Client: What surface does this minibinder cover on its target, an archaeal cupin type-2 domain-containing protein?

Target sequence: MRTDTEVYNVNDILEIMSKDGDWCCTFLQSRSMDAGVLRLKPGEDDPQSPHVNDEIYYIIKGDGFITIEGKDVPIKEGSVIFVPAKAKHKFHSNTKELIALYIFAGRDEDITS

Starting binder: QSLRELARTPGVQRAMRLLVKWLYSGYEPADARALVEALASFSEAELEAFREAAREAIKEMPKEIRAGHAMIYVLRVLRLVRRRQQ

Predicted complex (target, then binder):
């Protein structure tokens, strides 16, 4: 677990993801939050399942939609999206590469409550 | 090799089955509690063997589990167990 102040660059994270072929990379895990980057090519399925805690997405690049509990919401570069704990959600219908920062809130103990 | 031997032990294998149940239940808290309880008496070497076995097993799981998210929650379990052993 990291305890230092860290500065990250999303482009560096994306480069690692490209080499590994991953659709997402969690680059920070602290006591109260996790942070990462996701990348979806047009037509690529978003394989996400509901998360234990509240989360925020920030759209770095691209546009499209997110379905949250069956409701479609348009998104674009600069959109900030709140997804409450355990809500089903899926990004879709992006016509260009979609890149988002995600921040998952919560403490380790929340998984047991 | 030492971690591979530990991963084959009945204790780590039982913990792996509980992990699979928890992941496939959509992270039900009761399943997480069962897993934490099973890991509570593990040595650091056994916890590390479990972590490596989990990482390898997740690679073979469906895309919804395999990509990033499951390992987030595995690491939360391990941190919780380690703190509680203090």

Consultant: It covers several strands, their neighbouring loops and an acidic helical stretch near the target's C-terminus. All structures and shifts in binding here are computed, not measured.

Client: The first trial is R76Q+V77T. In binder helix 5, Arg76 forms a salt bridge with target Asp34, hydrogen-bonds to Asn53 and touches Asp108 and Ile111. Binder Val77 also meets Ile111. Does the pair reduce affinity?

Consultant: Yes, predicted affinity falls sharply, and the starting design stays. No reliable bound arrangement emerges. Losing the charge or making a hydrophobic contact more polar could each contribute.

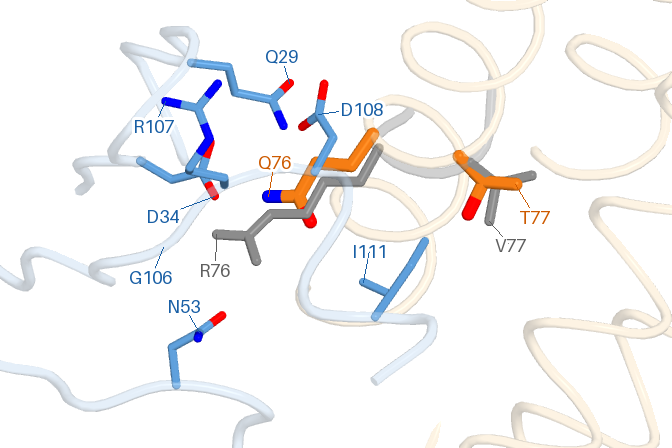
R76Q+V77T is overlaid on the earlier pose near target Asp34, Asn53 and Ile111, with old side chains gray, new ones orange and target residues blue. These views use one predicted model apiece and draw its polar contacts as dashes; the description keeps to bonds found in a majority of the models.

Client: Binder Leu75 only grazes target Gln29. Does binding get worse or better with L75N?

Consultant: Better, most likely, so this becomes the running best. Asn75 hydrogen-bonds to Gln29, suggesting that an amide suits this polar neighbour better than a hydrocarbon does.

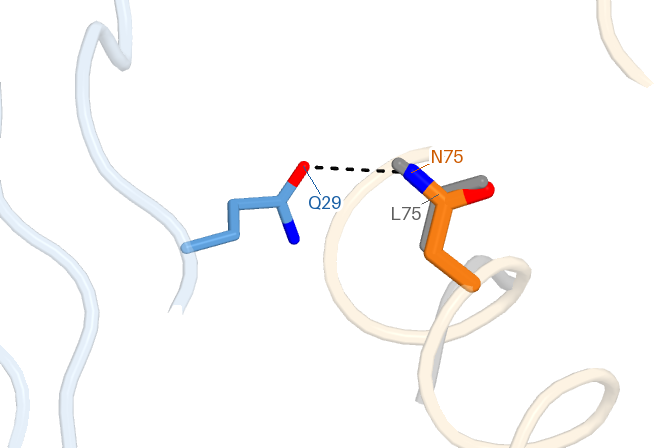
L75N is shown with target Gln29.

Client: Binder Arg79 lies against target Asp108 in a salt bridge. Is binding lower or higher after R79H?

Consultant: Lower, by prediction, so Arg79 stays. His79 merely brushes target Met1 and Asp108. Shorter and mostly neutral, it probably cannot replace the charge pairing.

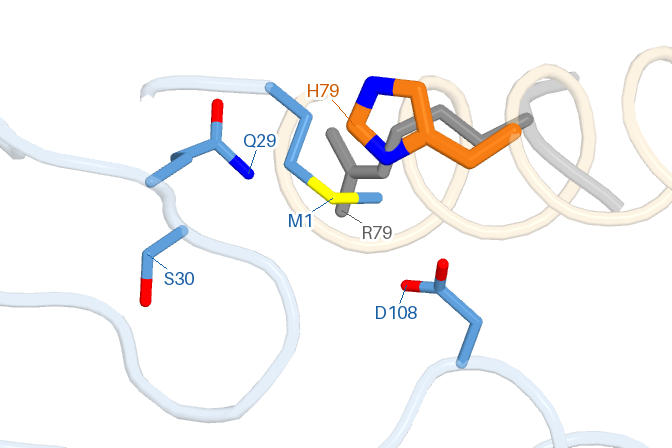
R79H is shown with target Met1 and Asp108.

Client: Binder Ala32 touches target Ile111, while binder Ile72 rests on target Thr26, Asp34 and Phe104. Tell me whether A32L+I72L gains or loses affinity.

Consultant: It is predicted to lose a great deal and is dropped. The binder has no dependable placement. Both sites may be sensitive to shape, but neither change is isolated.

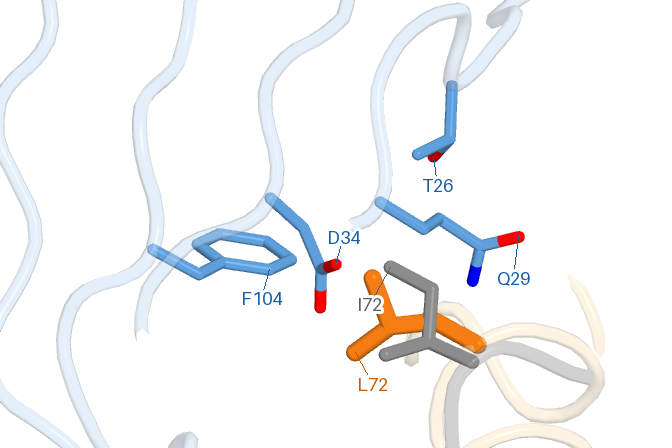
I72L is shown with target Thr26, Asp34 and Phe104.

Client: V36H+R76M replaces binder Val36, which skims target Thr112 from helix 3, and Arg76, the partner of target Asp34 and Asn53. Which binds more tightly, this variant or the running best?

Consultant: The running best, by a wide predicted margin. His36 makes no lasting contact. Met76 still touches target Asp108 and Ile111 but loses the salt bridge and hydrogen bond, and new packing elsewhere apparently cannot compensate.

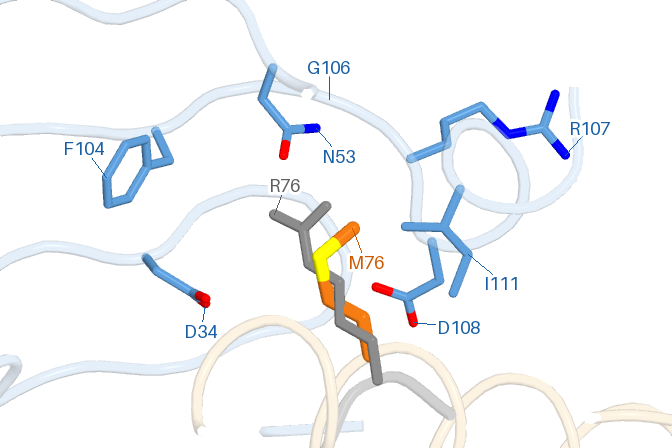
R76M is shown with target Asp34, Asn53, Asp108 and Ile111.

Client: Binder loop residue Glu64 sits near the similarly charged target Asp45, and binder Ile72 meets the patch around target Phe104. Does E64L+I72N reduce affinity?

Consultant: Yes, predicted affinity drops steeply, and the pair is discarded. No convincing complex forms. A polar group against Phe104 may cost more than easing the repulsion gains.

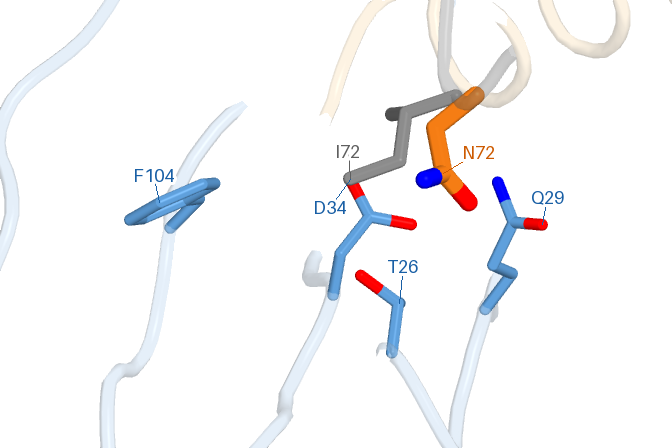
I72N is overlaid on the earlier pose near target Thr26 and Phe104.

Client: Binder Arg33 lies against target Thr112 and hydrogen-bonds to its backbone, while binder Val36 grazes it. Is binding worse or better with R33G+V36Y?

Consultant: Worse, most likely, so neither is kept. Gly33 hardly reaches Thr112, and Tyr36 finds no stable partner. The lost bond may matter, and glycine may also loosen helix 3.

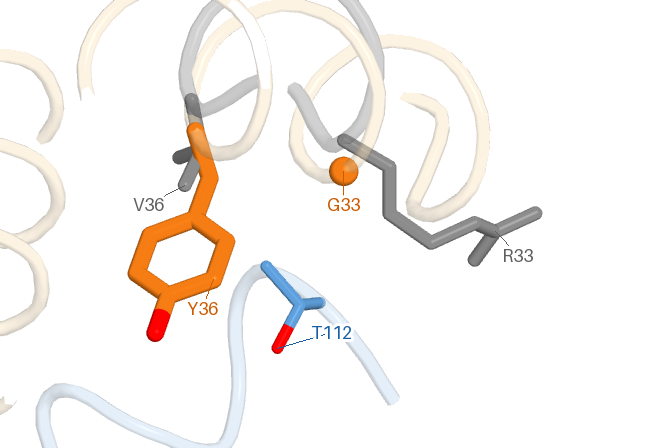
R33G+V36Y is shown with target Thr112.

Client: Binder loop residue His69 touches target Cys24, His51, Tyr102 and Phe104, hydrogen-bonding to Tyr102. Is binding lower or higher after H69F?

Consultant: Higher, by prediction, and the change is carried forward. Phe69 gives up the hydrogen bond but keeps those neighbours and adds target Trp23 and Gln48. This aromatic pocket seems to prefer a larger, nonpolar ring.

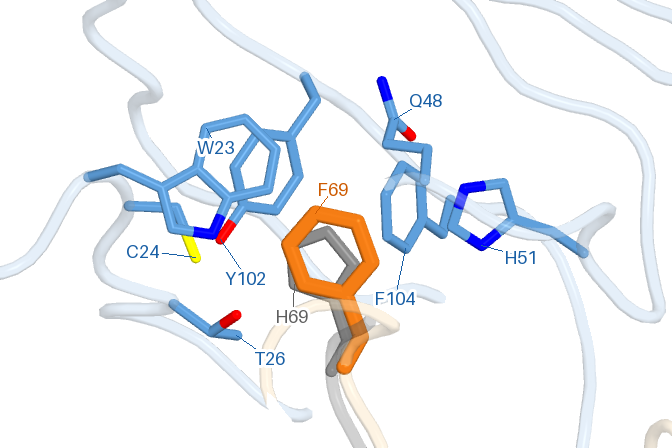
H69F is shown with target Trp23, His51, Tyr102 and Phe104.

Client: Ala53, in binder helix 4, has no lasting target contact. Does A53S gain or lose affinity?

Consultant: Neither; predicted affinity is about the same, and Ala53 stays. Ser53 also makes no stable contact, which probably explains the indifference.

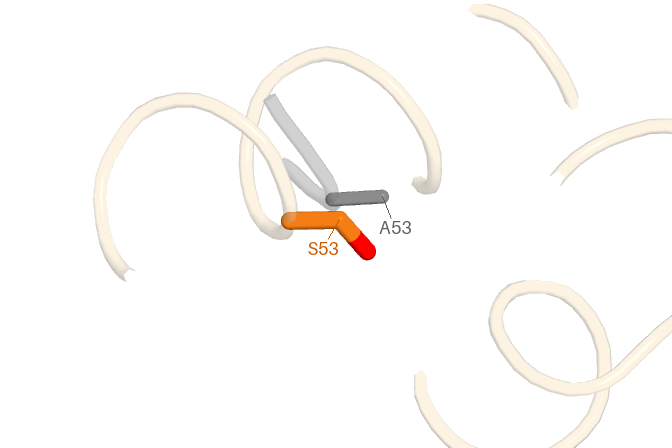
A53S is shown with no target residue close enough to draw.

Client: Binder Val36 skims target Thr112, and binder loop residue Ala67 nestles against target Trp23 and Pro47. Which binds more tightly, V36F+A67H or the running best?

Consultant: The running best is expected to. Neither new side chain holds a contact. Binder Tyr27 loses target Val52 and binder Ala32 loses target Ile111, although binder Leu80 gains packing. The added bulk may shift the fit.

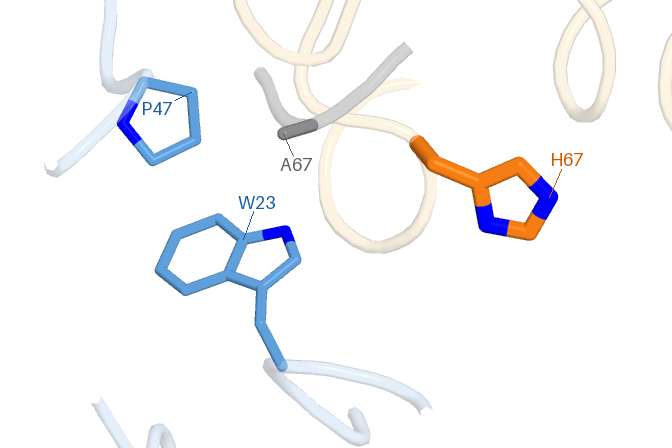
A67H is shown with target Trp23 and Pro47.

Client: Binder Pro29 touches target Thr112 and Ser113. Binder Arg76 now bonds to the backbone of target Ala105 as well as Asp34 and Asn53. Does P29W+R76T reduce affinity?

Consultant: Yes, the predicted loss is large, so both are dropped. No trustworthy pose remains. Threonine is probably too short for arginine's network, and tryptophan may crowd the target's tail.

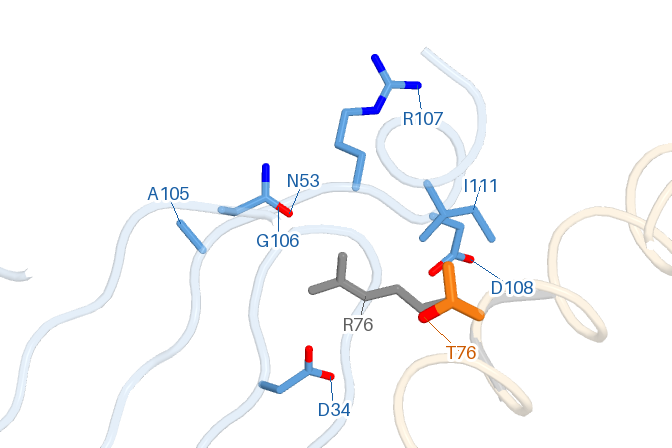
R76T is overlaid on the earlier pose near target Asp34, Asn53 and Ala105.

Client: Neither Pro10 in binder helix 2 nor Ala70 in helix 5 keeps contact with the target. Is binding worse or better with P10R+A70G?

Consultant: Better, most likely, and both join the running best. Neither new residue holds a contact, but binder Arg66 gains hydrogen bonds to the target backbone at Gln48 and Ser49, as does binder Ala67 at Pro47. Glycine might let the adjoining loop settle, though neither change can be credited alone.

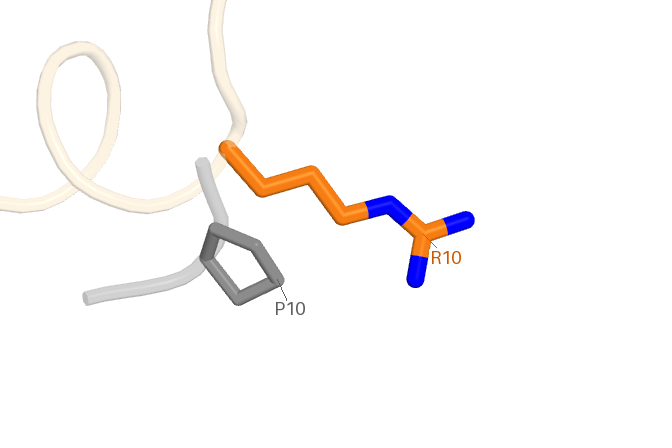
P10R is shown with no target residue close enough to draw.

Client: Binder Phe69 fills the aromatic pocket, and binder Arg79 pairs with target Asp108. Is binding lower or higher after F69V+R79Y?

Consultant: Far lower, by prediction, so the running best stands. The binder cannot be placed reliably, plausibly because valine underfills the pocket while tyrosine forfeits the salt bridge.

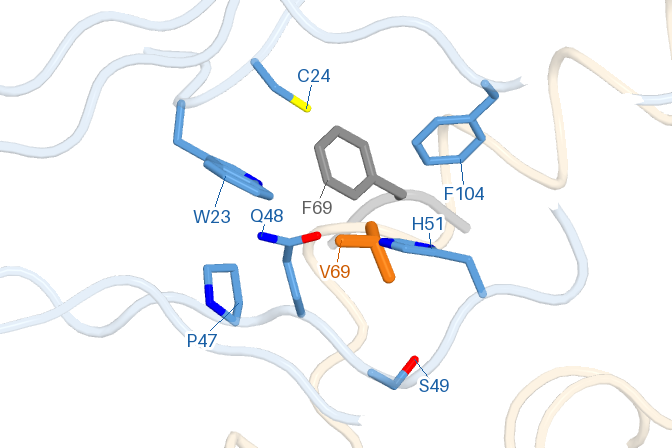
F69V is shown with target Trp23, His51 and Phe104.

Client: Binder Ile72 rests on target Thr26, Asp34 and Phe104, beside binder Arg76 and its polar network. Tell me whether I72V+R76H gains or loses affinity.

Consultant: It loses heavily in the prediction and is set aside. There is no credible bound structure. Both replacements are shorter and may fail to reach their partners.

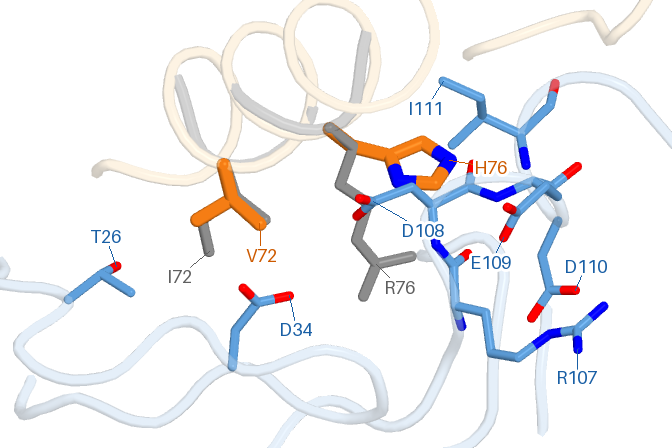
I72V+R76H is overlaid on the earlier pose near target Thr26, Asp34 and Asp108.

Client: Tyr24, in binder helix 2, has no stable target contact, and binder Val36 brushes target Thr112. Which binds more tightly, Y24R+V36I or the running best?

Consultant: The variant is predicted to, and it becomes the running best. Arg24 holds no contact, and Ile36 still only brushes Thr112. Binder Arg83 is no longer near the similarly charged target Arg31, but the contacts do not clearly explain the gain.

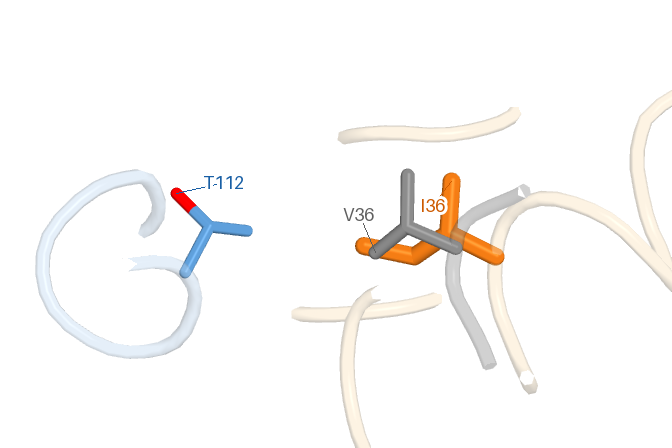
V36I is shown with target Thr112.

Client: Binder Arg66 forms a salt bridge with target Asp45 and hydrogen-bonds to Asp46 and Ser49. Binder Tyr73 bonds to target His51 and the Val52 backbone, and touches Ile111. Does R66Y+Y73N reduce affinity?

Consultant: Yes, predicted affinity falls greatly, and neither is kept. No dependable complex emerges, perhaps because position 66 loses its charge while position 73 loses its reach.

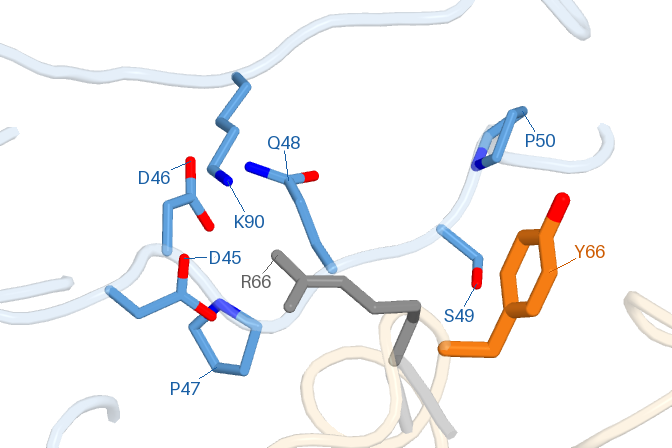
R66Y is overlaid on the earlier pose near target Asp45, Pro47 and Ser49.

Client: Which design is best overall?

Consultant: The one carrying P10R+Y24R+V36I+H69F+A70G+L75N. It is predicted to bind far better than the start, with a confidently modelled interface.

Its sequence: QSLRELARTRGVQRAMRLLVKWLRSGYEPADARALIEALASFSEAELEAFREAAREAIKEMPKEIRAGFGMIYVNRVLRLVRRRQQ

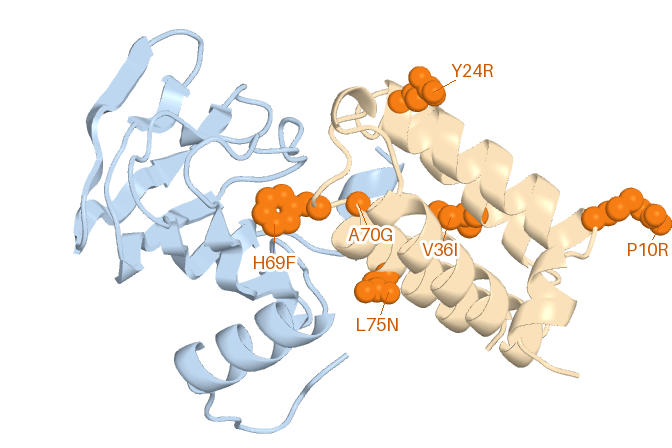
The whole final complex is shown with the target pale blue, the binder pale orange and side chains that differ from the start as orange spheres.

Client: What does this target want from a binder?

Consultant: The predictions favor a nonpolar ring at binder position 69 for the aromatic pocket, an amide at 75 for target Gln29, and arginine at 79 for target Asp108. Single changes support each of these.

Paired changes suggest, less directly, keeping binder Arg76 for target Asp34 and Asn53, and binder Ile72 for target Thr26 and Phe104, since every variant replacing either fares far worse. They also favor binder Arg66, a small Ala67 and Tyr73 along the target loop from Asp45 to Val52, and binder Arg33 at target Thr112. In the final model, binder Trp22, Ala32, Val77 and Leu80 give target Ile111 a hydrophobic surround.

The predictions argue against removing positive charges that face the target's aspartates, reshaping position 72, or placing bulky rings at 36 and 67, although most of those warnings rest on paired changes.